Editing a minibinder against a Halomicrobium protein

The target is a halobacterial output domain-containing protein from Halomicrobium, possibly just one domain of it: MLQTDGEPLTPSDRIIKTVAHTRDVPRTDLPPLYDALDPEAIDDFVTTAEEGSQLQFEYFGTSVSVSVRESGVGIDVTRTGRH

The starting design is a 68-residue minibinder: SAPPRITVIARGNPKILRIIARLLRPAIREGMPFEEMASGVKGIPEEELRKAVEEVRREIEKEEEENQ

Here is the predicted structure of the unmutated complex.
């Protein structure tokens, strides 16, 4: 089982979901996240990095910012001005 | 047009170095100059980052040889 009701989404899955929402398209319209960055490396970064660490990259016309916080992981997605 | 960019702010942890090098893999594959990659990475000593980037570059070269 990849996902169950009792397990949280990985940071990579959250990124994909948030980008799809930000661009107002179904997830199937997104290119693979792997084409932008290695999803396992993103997840490992979030797991391993100390509070205050941050990762930013571009994906499908959005700027994705992942922040490691005391309260958990913040994912902020904004459209770039490329349209 | 422009090579892939990431910006990383990281705080000390030996494991994080290898993870950052994996995140930089697309830039390394496309031949982005080290100085450009390093300008987006904070919290990692430049010499350690350079060694990690070179290690990943060798891994990419080895994989490309195996695919031929």
């Amino acid at each position: 089982m990849l996902q169950t009701d009792g397990e949280p989404l990985t940071p990579s899955d959250r990124i994909i979901k948030t980008v799809a929402h930000t661009r107002d398209v179904p997830r199937t319209d997104l290119p693979p996240l792997y084409d932008a960055l290695d999803p396992e490396a993103i997840d490992d970064f979030v797991t391993t990095a100390e509070e205050g660490s941050q990762l930013q990259f571009e994906y499908f016309g959005t700027s994705v910012s992942v922040s490691v916080r005391e309260s958990g992981v913040g994912i902020d997605v904004t459209r770039t001005g490329r349209h | 047009s422009a090579p892939p960019r990431i910006t990383v702010i990281a705080r000390g942890n030996p494991k994080i170095l290898r993870i950052i090098a994996r995140l930089l893999r697309p830039a390394i594959r496309e031949g982005m100059p080290f100085e450009e990659m390093a300008s987006g990475v904070k919290g990692i000593p430049e010499e350690e980052l350079r060694k990690a980037v070179e290690e990943v570059r060798r891994e990419i070269e080895k994989e490309e040889e195996e695919n031929q």

The site combines a target helix, carrying Ala41, Ile42, Asp44, Phe45 and Thr48, with a strand running from Gly52 to Glu58 and the loop residues Leu37, Ala49 and Glu50. The binder pairs its own strand with the target's through backbone hydrogen bonds and lays its first helix against the target helix. All structures and outcomes here come from computation, not measurement. Edits always refer to binder residues.

Round 1. The edits are p.Ala10Gly, p.Arg11Lys and p.Leu23Ser. Ala10 grazes target Ser53, Arg11 hydrogen-bonds to it through the backbone, and Leu23 nestles among target Leu37, Ala41, Ile42, Phe45 and Leu55. Predicted affinity decreases sharply. Lys11 meets target Glu50, while Ser23 only brushes Leu37. Emptying that hydrophobic patch is a likely cause, though the edits are not separated.

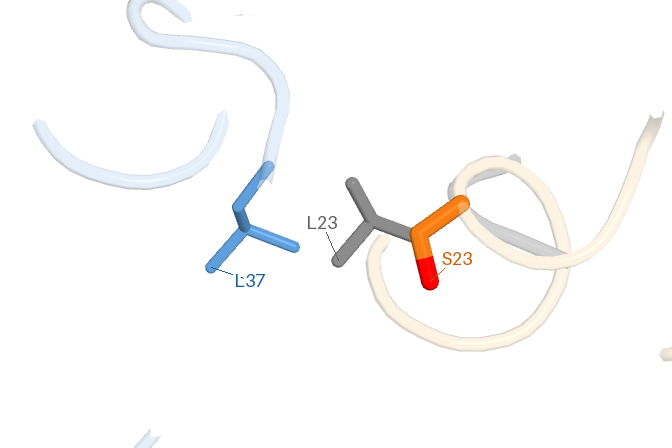
The p.Leu23Ser edit near target Leu37, with the old binder overlaid on the new pose, the old side chain gray, the new one orange and target residues blue. These views use one predicted model apiece and draw its polar contacts as dashes; the text follows the consensus of the predictions, so the two can differ.

Round 2. Next come p.Ala10Leu, p.Gly12Gln and p.Arg22Met. Ala10 and Gly12 lightly touch target Ser53 and Glu50, respectively, and Arg22 rests on target Ala41 while forming a salt bridge with Asp44. This is a far poorer predicted binder than the start. It cannot be placed reliably on the target, so no new contacts are available to explain why.

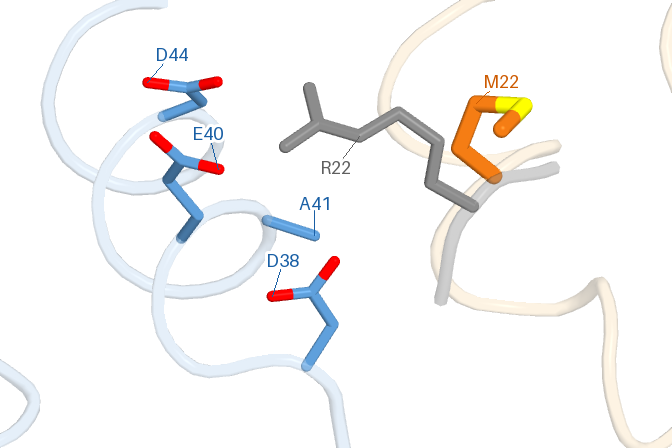
The p.Arg22Met edit with target Asp38, Glu40, Ala41 and Asp44.

Round 3. The edit p.Ile16Met changes a helix residue lying against target Phe45, Thr48 and Ala49. Predicted affinity increases, making this the best design so far. Met16 touches the same residues, and its flexible, unbranched chain may fit them more comfortably. Binder Arg11 loses its hydrogen bond to target Ser53.

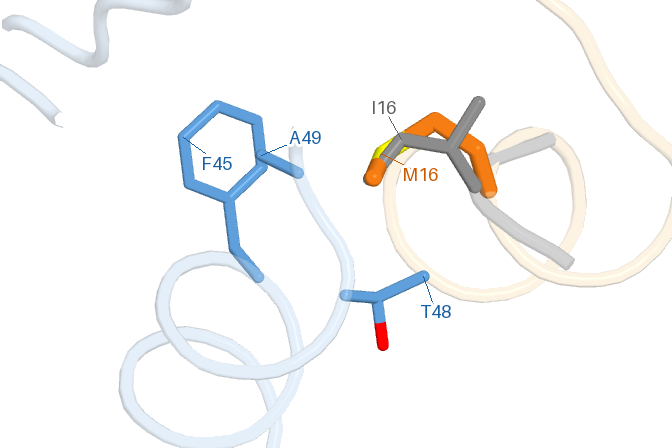
The p.Ile16Met edit with target Phe45, Thr48 and Ala49.

Round 4. This round combines p.Ile6Val, p.Arg11Lys and p.Arg29Lys. Ile6 sits against target Leu37 and Leu55, Arg11 now forms a salt bridge with target Glu50, and Arg29 has no lasting contact. Predicted affinity is about the same, and the edits are dropped. Val6 makes lighter contact and Lys11 touches Glu50 without the bridge, apparently at little cost.

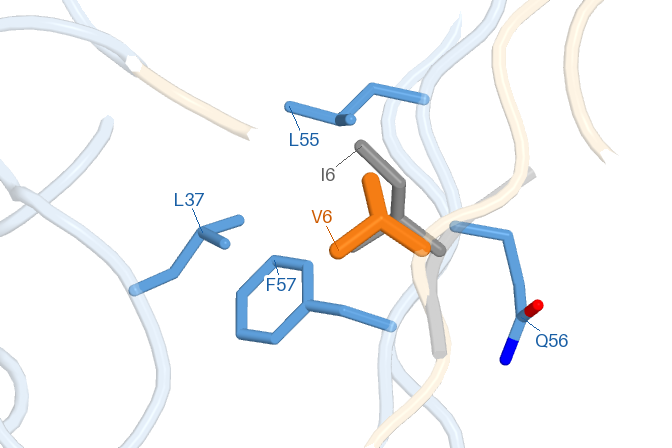
The p.Ile6Val edit with target Leu37, Leu55, Gln56 and Phe57.

Round 5. With p.Ile6Tyr, an aromatic ring replaces the loop side chain touching target Leu37 and Leu55. The edit is predicted to weaken binding greatly. Tyr6 lies against target Leu37 and Phe57, binder Arg11 shifts its packing from target Glu50 to Gly52, and binder Arg25 hydrogen-bonds to target Tyr34. The ring may be too bulky to fit without disturbing the wider interface.

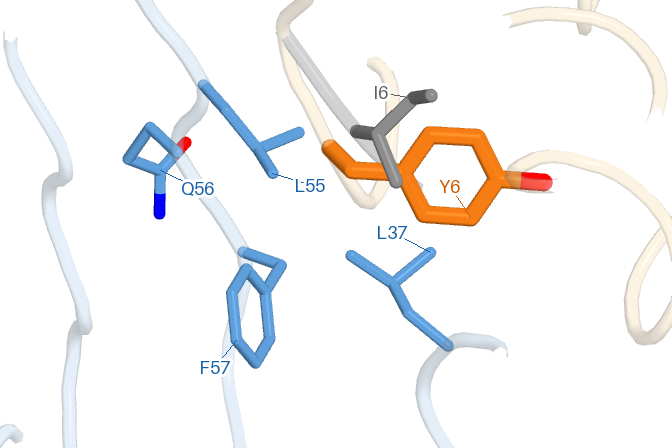
The p.Ile6Tyr edit with target Leu37, Leu55, Gln56 and Phe57.

Round 6. On its own, p.Arg11Lys swaps the residue paired with target Glu50. Predicted affinity hardly moves, so Arg11 stays. Lysine makes the same salt bridge, suggesting that either positive side chain serves.

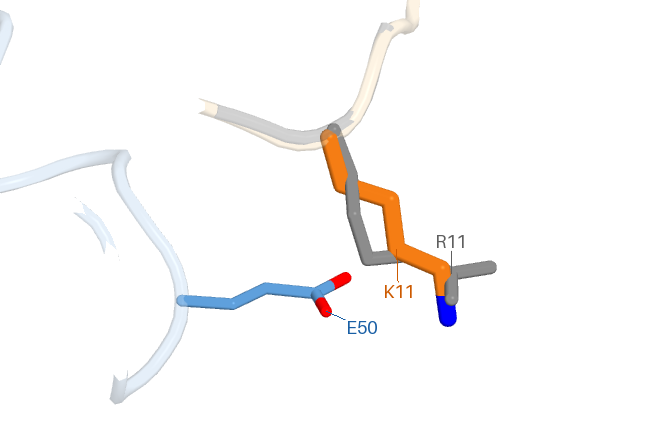
The p.Arg11Lys edit with target Glu50.

Round 7. The edits are p.Arg5Val, p.Arg11Leu and p.Ile19Glu. Arg5 skims the target strand, Arg11 pairs with target Glu50, and Ile19 covers target Asp44, Phe45 and Thr48. Together they are predicted to destabilize the complex severely. Val5 still skims the strand, Leu11 trades Glu50 for target Gly52 and Ser53, and Glu19 no longer covers Thr48. An acid beside Asp44 and the Phe45 ring is plausibly costly, though the lost salt bridge may contribute.

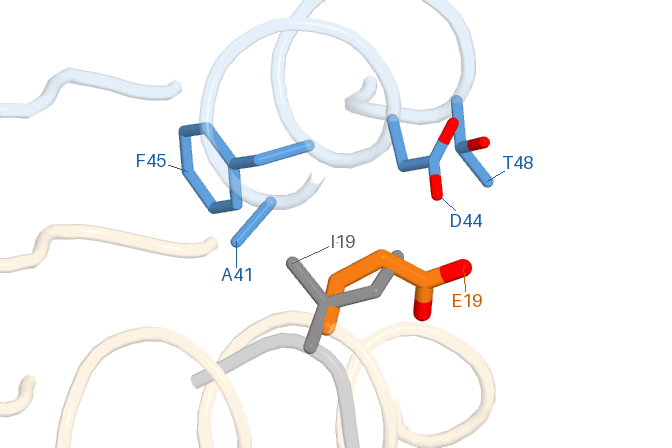
The p.Ile19Glu edit with target Ala41, Asp44, Phe45 and Thr48.

Round 8. Here p.Arg11Gly and p.Arg22Glu replace the partners of target Glu50 and Asp44, while p.Val41Phe alters a loop residue with no lasting target contact. The result is a poorer predicted binder. Gly11 and Phe41 do not engage the target, and Glu22 puts a negative charge near Asp44. Lost attraction and added repulsion probably both matter.

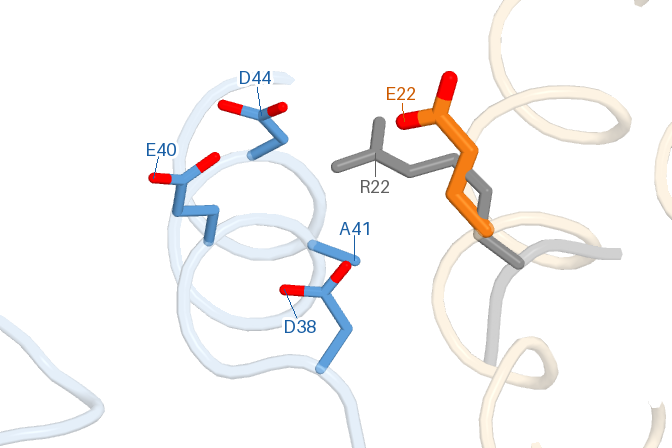
The p.Arg22Glu edit with target Asp38, Glu40, Ala41 and Asp44.

Round 9. This round brings p.Arg11Lys, p.Gly12Pro and p.Lys62Arg. Of the old residues, only Arg11 steadily touches the target, at Glu50. The combination is predicted to strengthen binding, and all three edits join the best design so far. Lys11 keeps the salt bridge and the others gain no partner, so contacts do not explain the gain. Since Lys11 alone was neutral, one guess is that proline stiffens the loop, but Arg62 cannot be ruled out.

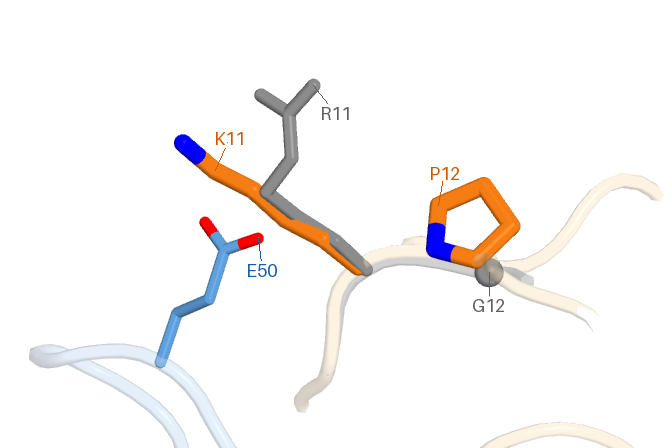
The p.Arg11Lys and p.Gly12Pro edits with target Glu50.

Round 10. The edit p.Pro26Met changes a first-helix residue with no regular target partner. Predicted affinity stays level, and Pro26 remains. Met26 reaches target Asp35, but a nonpolar chain against an acid probably offers little.

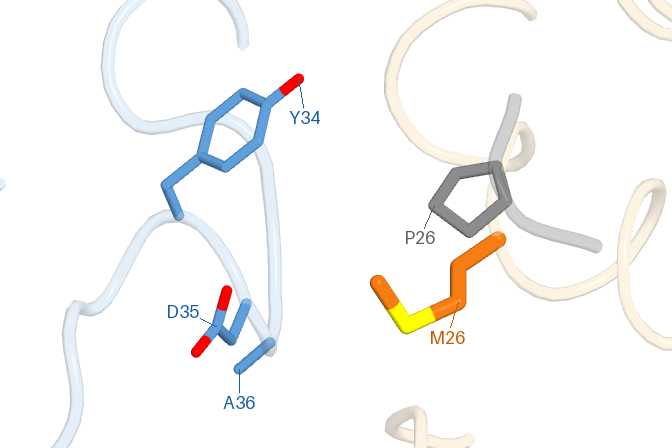
The p.Pro26Met edit with target Tyr34, Asp35 and Ala36.

Round 11. Now p.Ile6Val, at a residue resting on target Leu37, comes with p.Ala27Ser, at one without lasting contact. Predicted binding is essentially unchanged, and neither is kept. Val6 brushes target Leu37, Leu55 and Gln56, while Ser27 stays out of the interface.

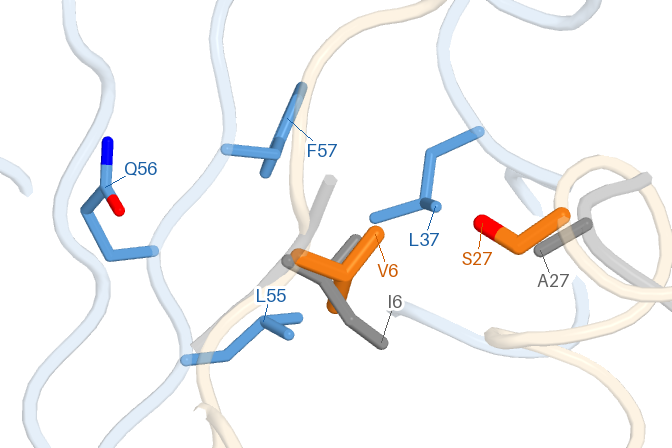
The p.Ile6Val and p.Ala27Ser edits with target Leu37, Leu55, Gln56 and Phe57.

Round 12. With p.Ile19Asn, an amide replaces the hydrocarbon covering target Asp44, Phe45 and Thr48. Predicted affinity decreases. Asn19 still touches Asp44 and Phe45, and it hydrogen-bonds to Thr48 and the Asp44 backbone. Those bonds probably fail to repay the cost of taking a polar group out of water.

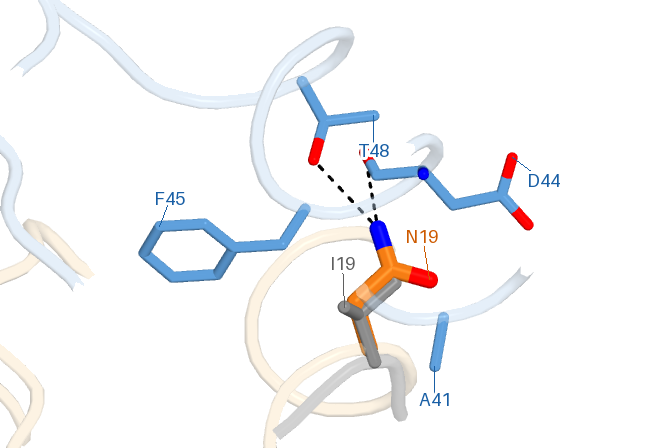
The p.Ile19Asn edit with target Ala41, Asp44, Phe45 and Thr48.

Round 13. Alone, p.Ile6Val trims the side chain lying on target Leu37. Predicted affinity holds steady, so Ile6 stays. Valine again only grazes target Leu37, Leu55 and Gln56, suggesting that close packing here is dispensable.

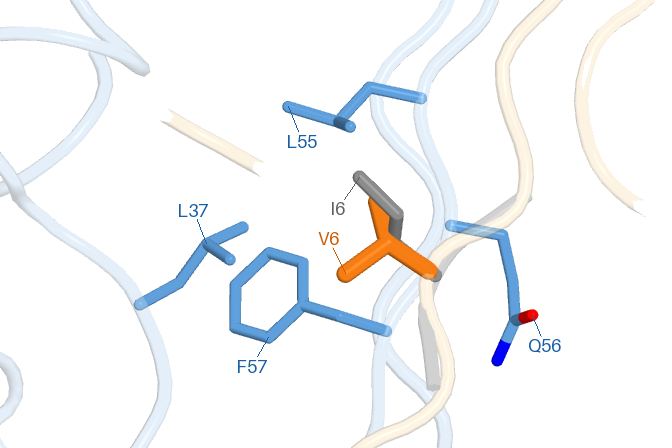
The p.Ile6Val edit with target Leu37, Leu55, Gln56 and Phe57.

Round 14. The binder strand receives p.Val8Ala and p.Ala10Ser. Val8 presses on target Phe45, and Ala10 lightly touches target Phe45 and Ser53. The pair is predicted to weaken binding substantially. Ala8 now scarcely reaches Phe45, while Ser10 keeps alanine's faint contacts. Less cover for the ring, a hydroxyl beside it, or both may be responsible.

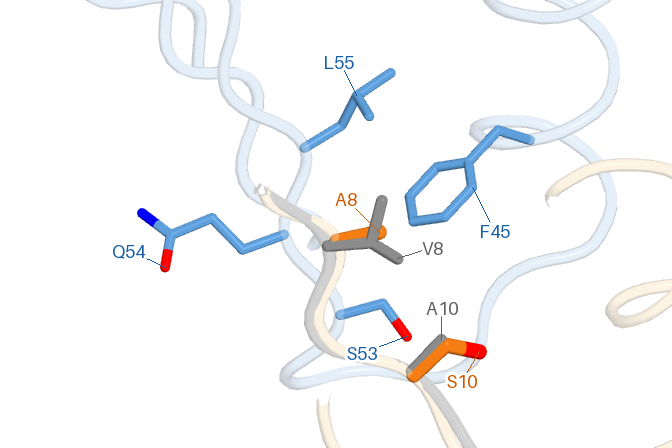
The p.Val8Ala and p.Ala10Ser edits with target Phe45, Ser53, Gln54 and Leu55.

Round 15. The edit p.Ala10Glu puts an acid where alanine skims target Phe45 and Ser53. Predicted affinity is little changed, and Ala10 is retained. Glu10 lies against target Glu50 despite their like charges, and the pose shifts: binder Arg5 replaces Thr7 in pairing with target Gln56, and binder Ile6 moves onto Phe45. The rearrangement may offset an otherwise awkward substitution.

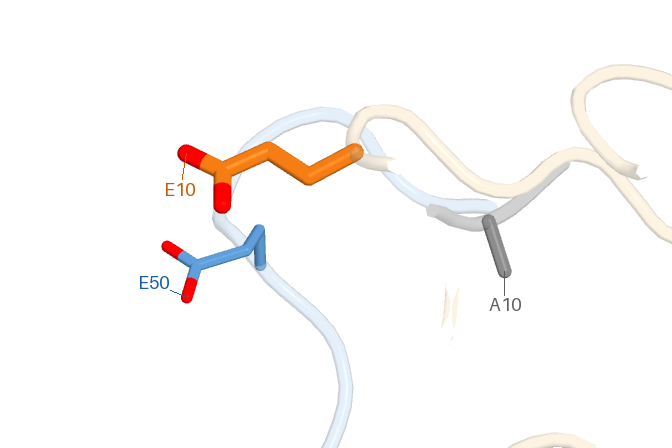
The p.Ala10Glu edit with target Glu50, the old binder overlaid on the new pose.

Round 16. This round pairs p.Ile6Val with p.Val56Met. Ile6 rests on target Leu37, while Val56, in the binder's third helix, has no lasting target contact. The pair is predicted to stabilize the complex and becomes the best design so far. Val6 makes its usual light contacts and Met56 makes no steady ones. Comparison with round 13 points to Met56, perhaps acting through the binder's own packing.

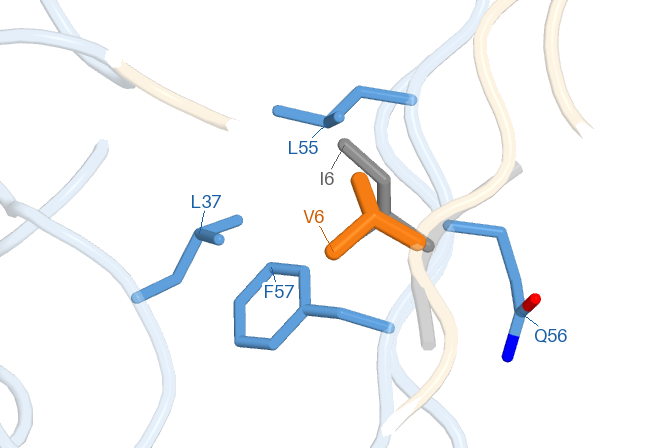
The p.Ile6Val edit with target Leu37, Leu55, Gln56 and Phe57.

Round 17. The edit p.Ala10Val enlarges a residue that now sits against target Phe45. Predicted affinity decreases steeply. Val10 still touches the ring, but binder Lys11 loses its salt bridge with target Glu50. Branched valine may crowd this spot, whereas the flexible glutamate was accommodated in a shifted pose.

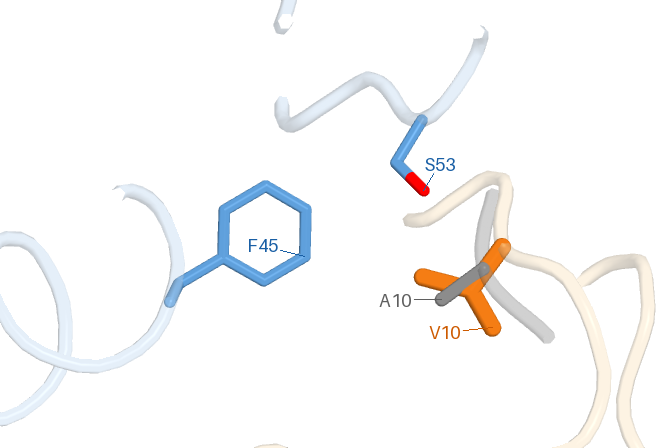
The p.Ala10Val edit with target Phe45 and Ser53.

The best design overall comes from round 16. It carries p.Ile6Val, p.Arg11Lys, p.Gly12Pro, p.Ile16Met, p.Val56Met and p.Lys62Arg, and is a far better predicted binder than the start, with a confidently modelled interface: SAPPRVTVIAKPNPKMLRIIARLLRPAIREGMPFEEMASGVKGIPEEELRKAVEEMRREIEREEEENQ

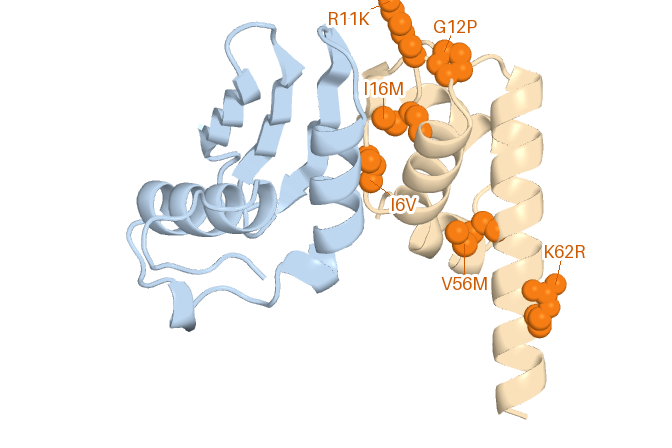
The final complex, with the target pale blue, the binder pale orange and side chains that differ from the start as orange spheres.

For this target, the predictions favor a paired strand beside a hydrophobic cluster around target Phe45. Binder Thr7 and Ile9 make backbone hydrogen bonds with target Gln56 and Gln54. Binder Val8, a small Ala10, a flexible Met16 and a nonpolar Ile19 surround the ring, and binder Leu23 fills the patch formed by target Leu37, Ala41, Ile42 and Leu55. At the edges, positive side chains at binder positions 11 and 22 meet target Glu50 and Asp44, while position 6 takes valine or isoleucine.

The predictions argue against tyrosine at binder position 6, valine at 10 and polar residues at 19. On evidence from combined edits only, they also disfavor shrinking positions 8 or 23 and removing the positive charge at 22. Residues outside the interface deserve attention too, since predicted affinity can increase without any new target contact.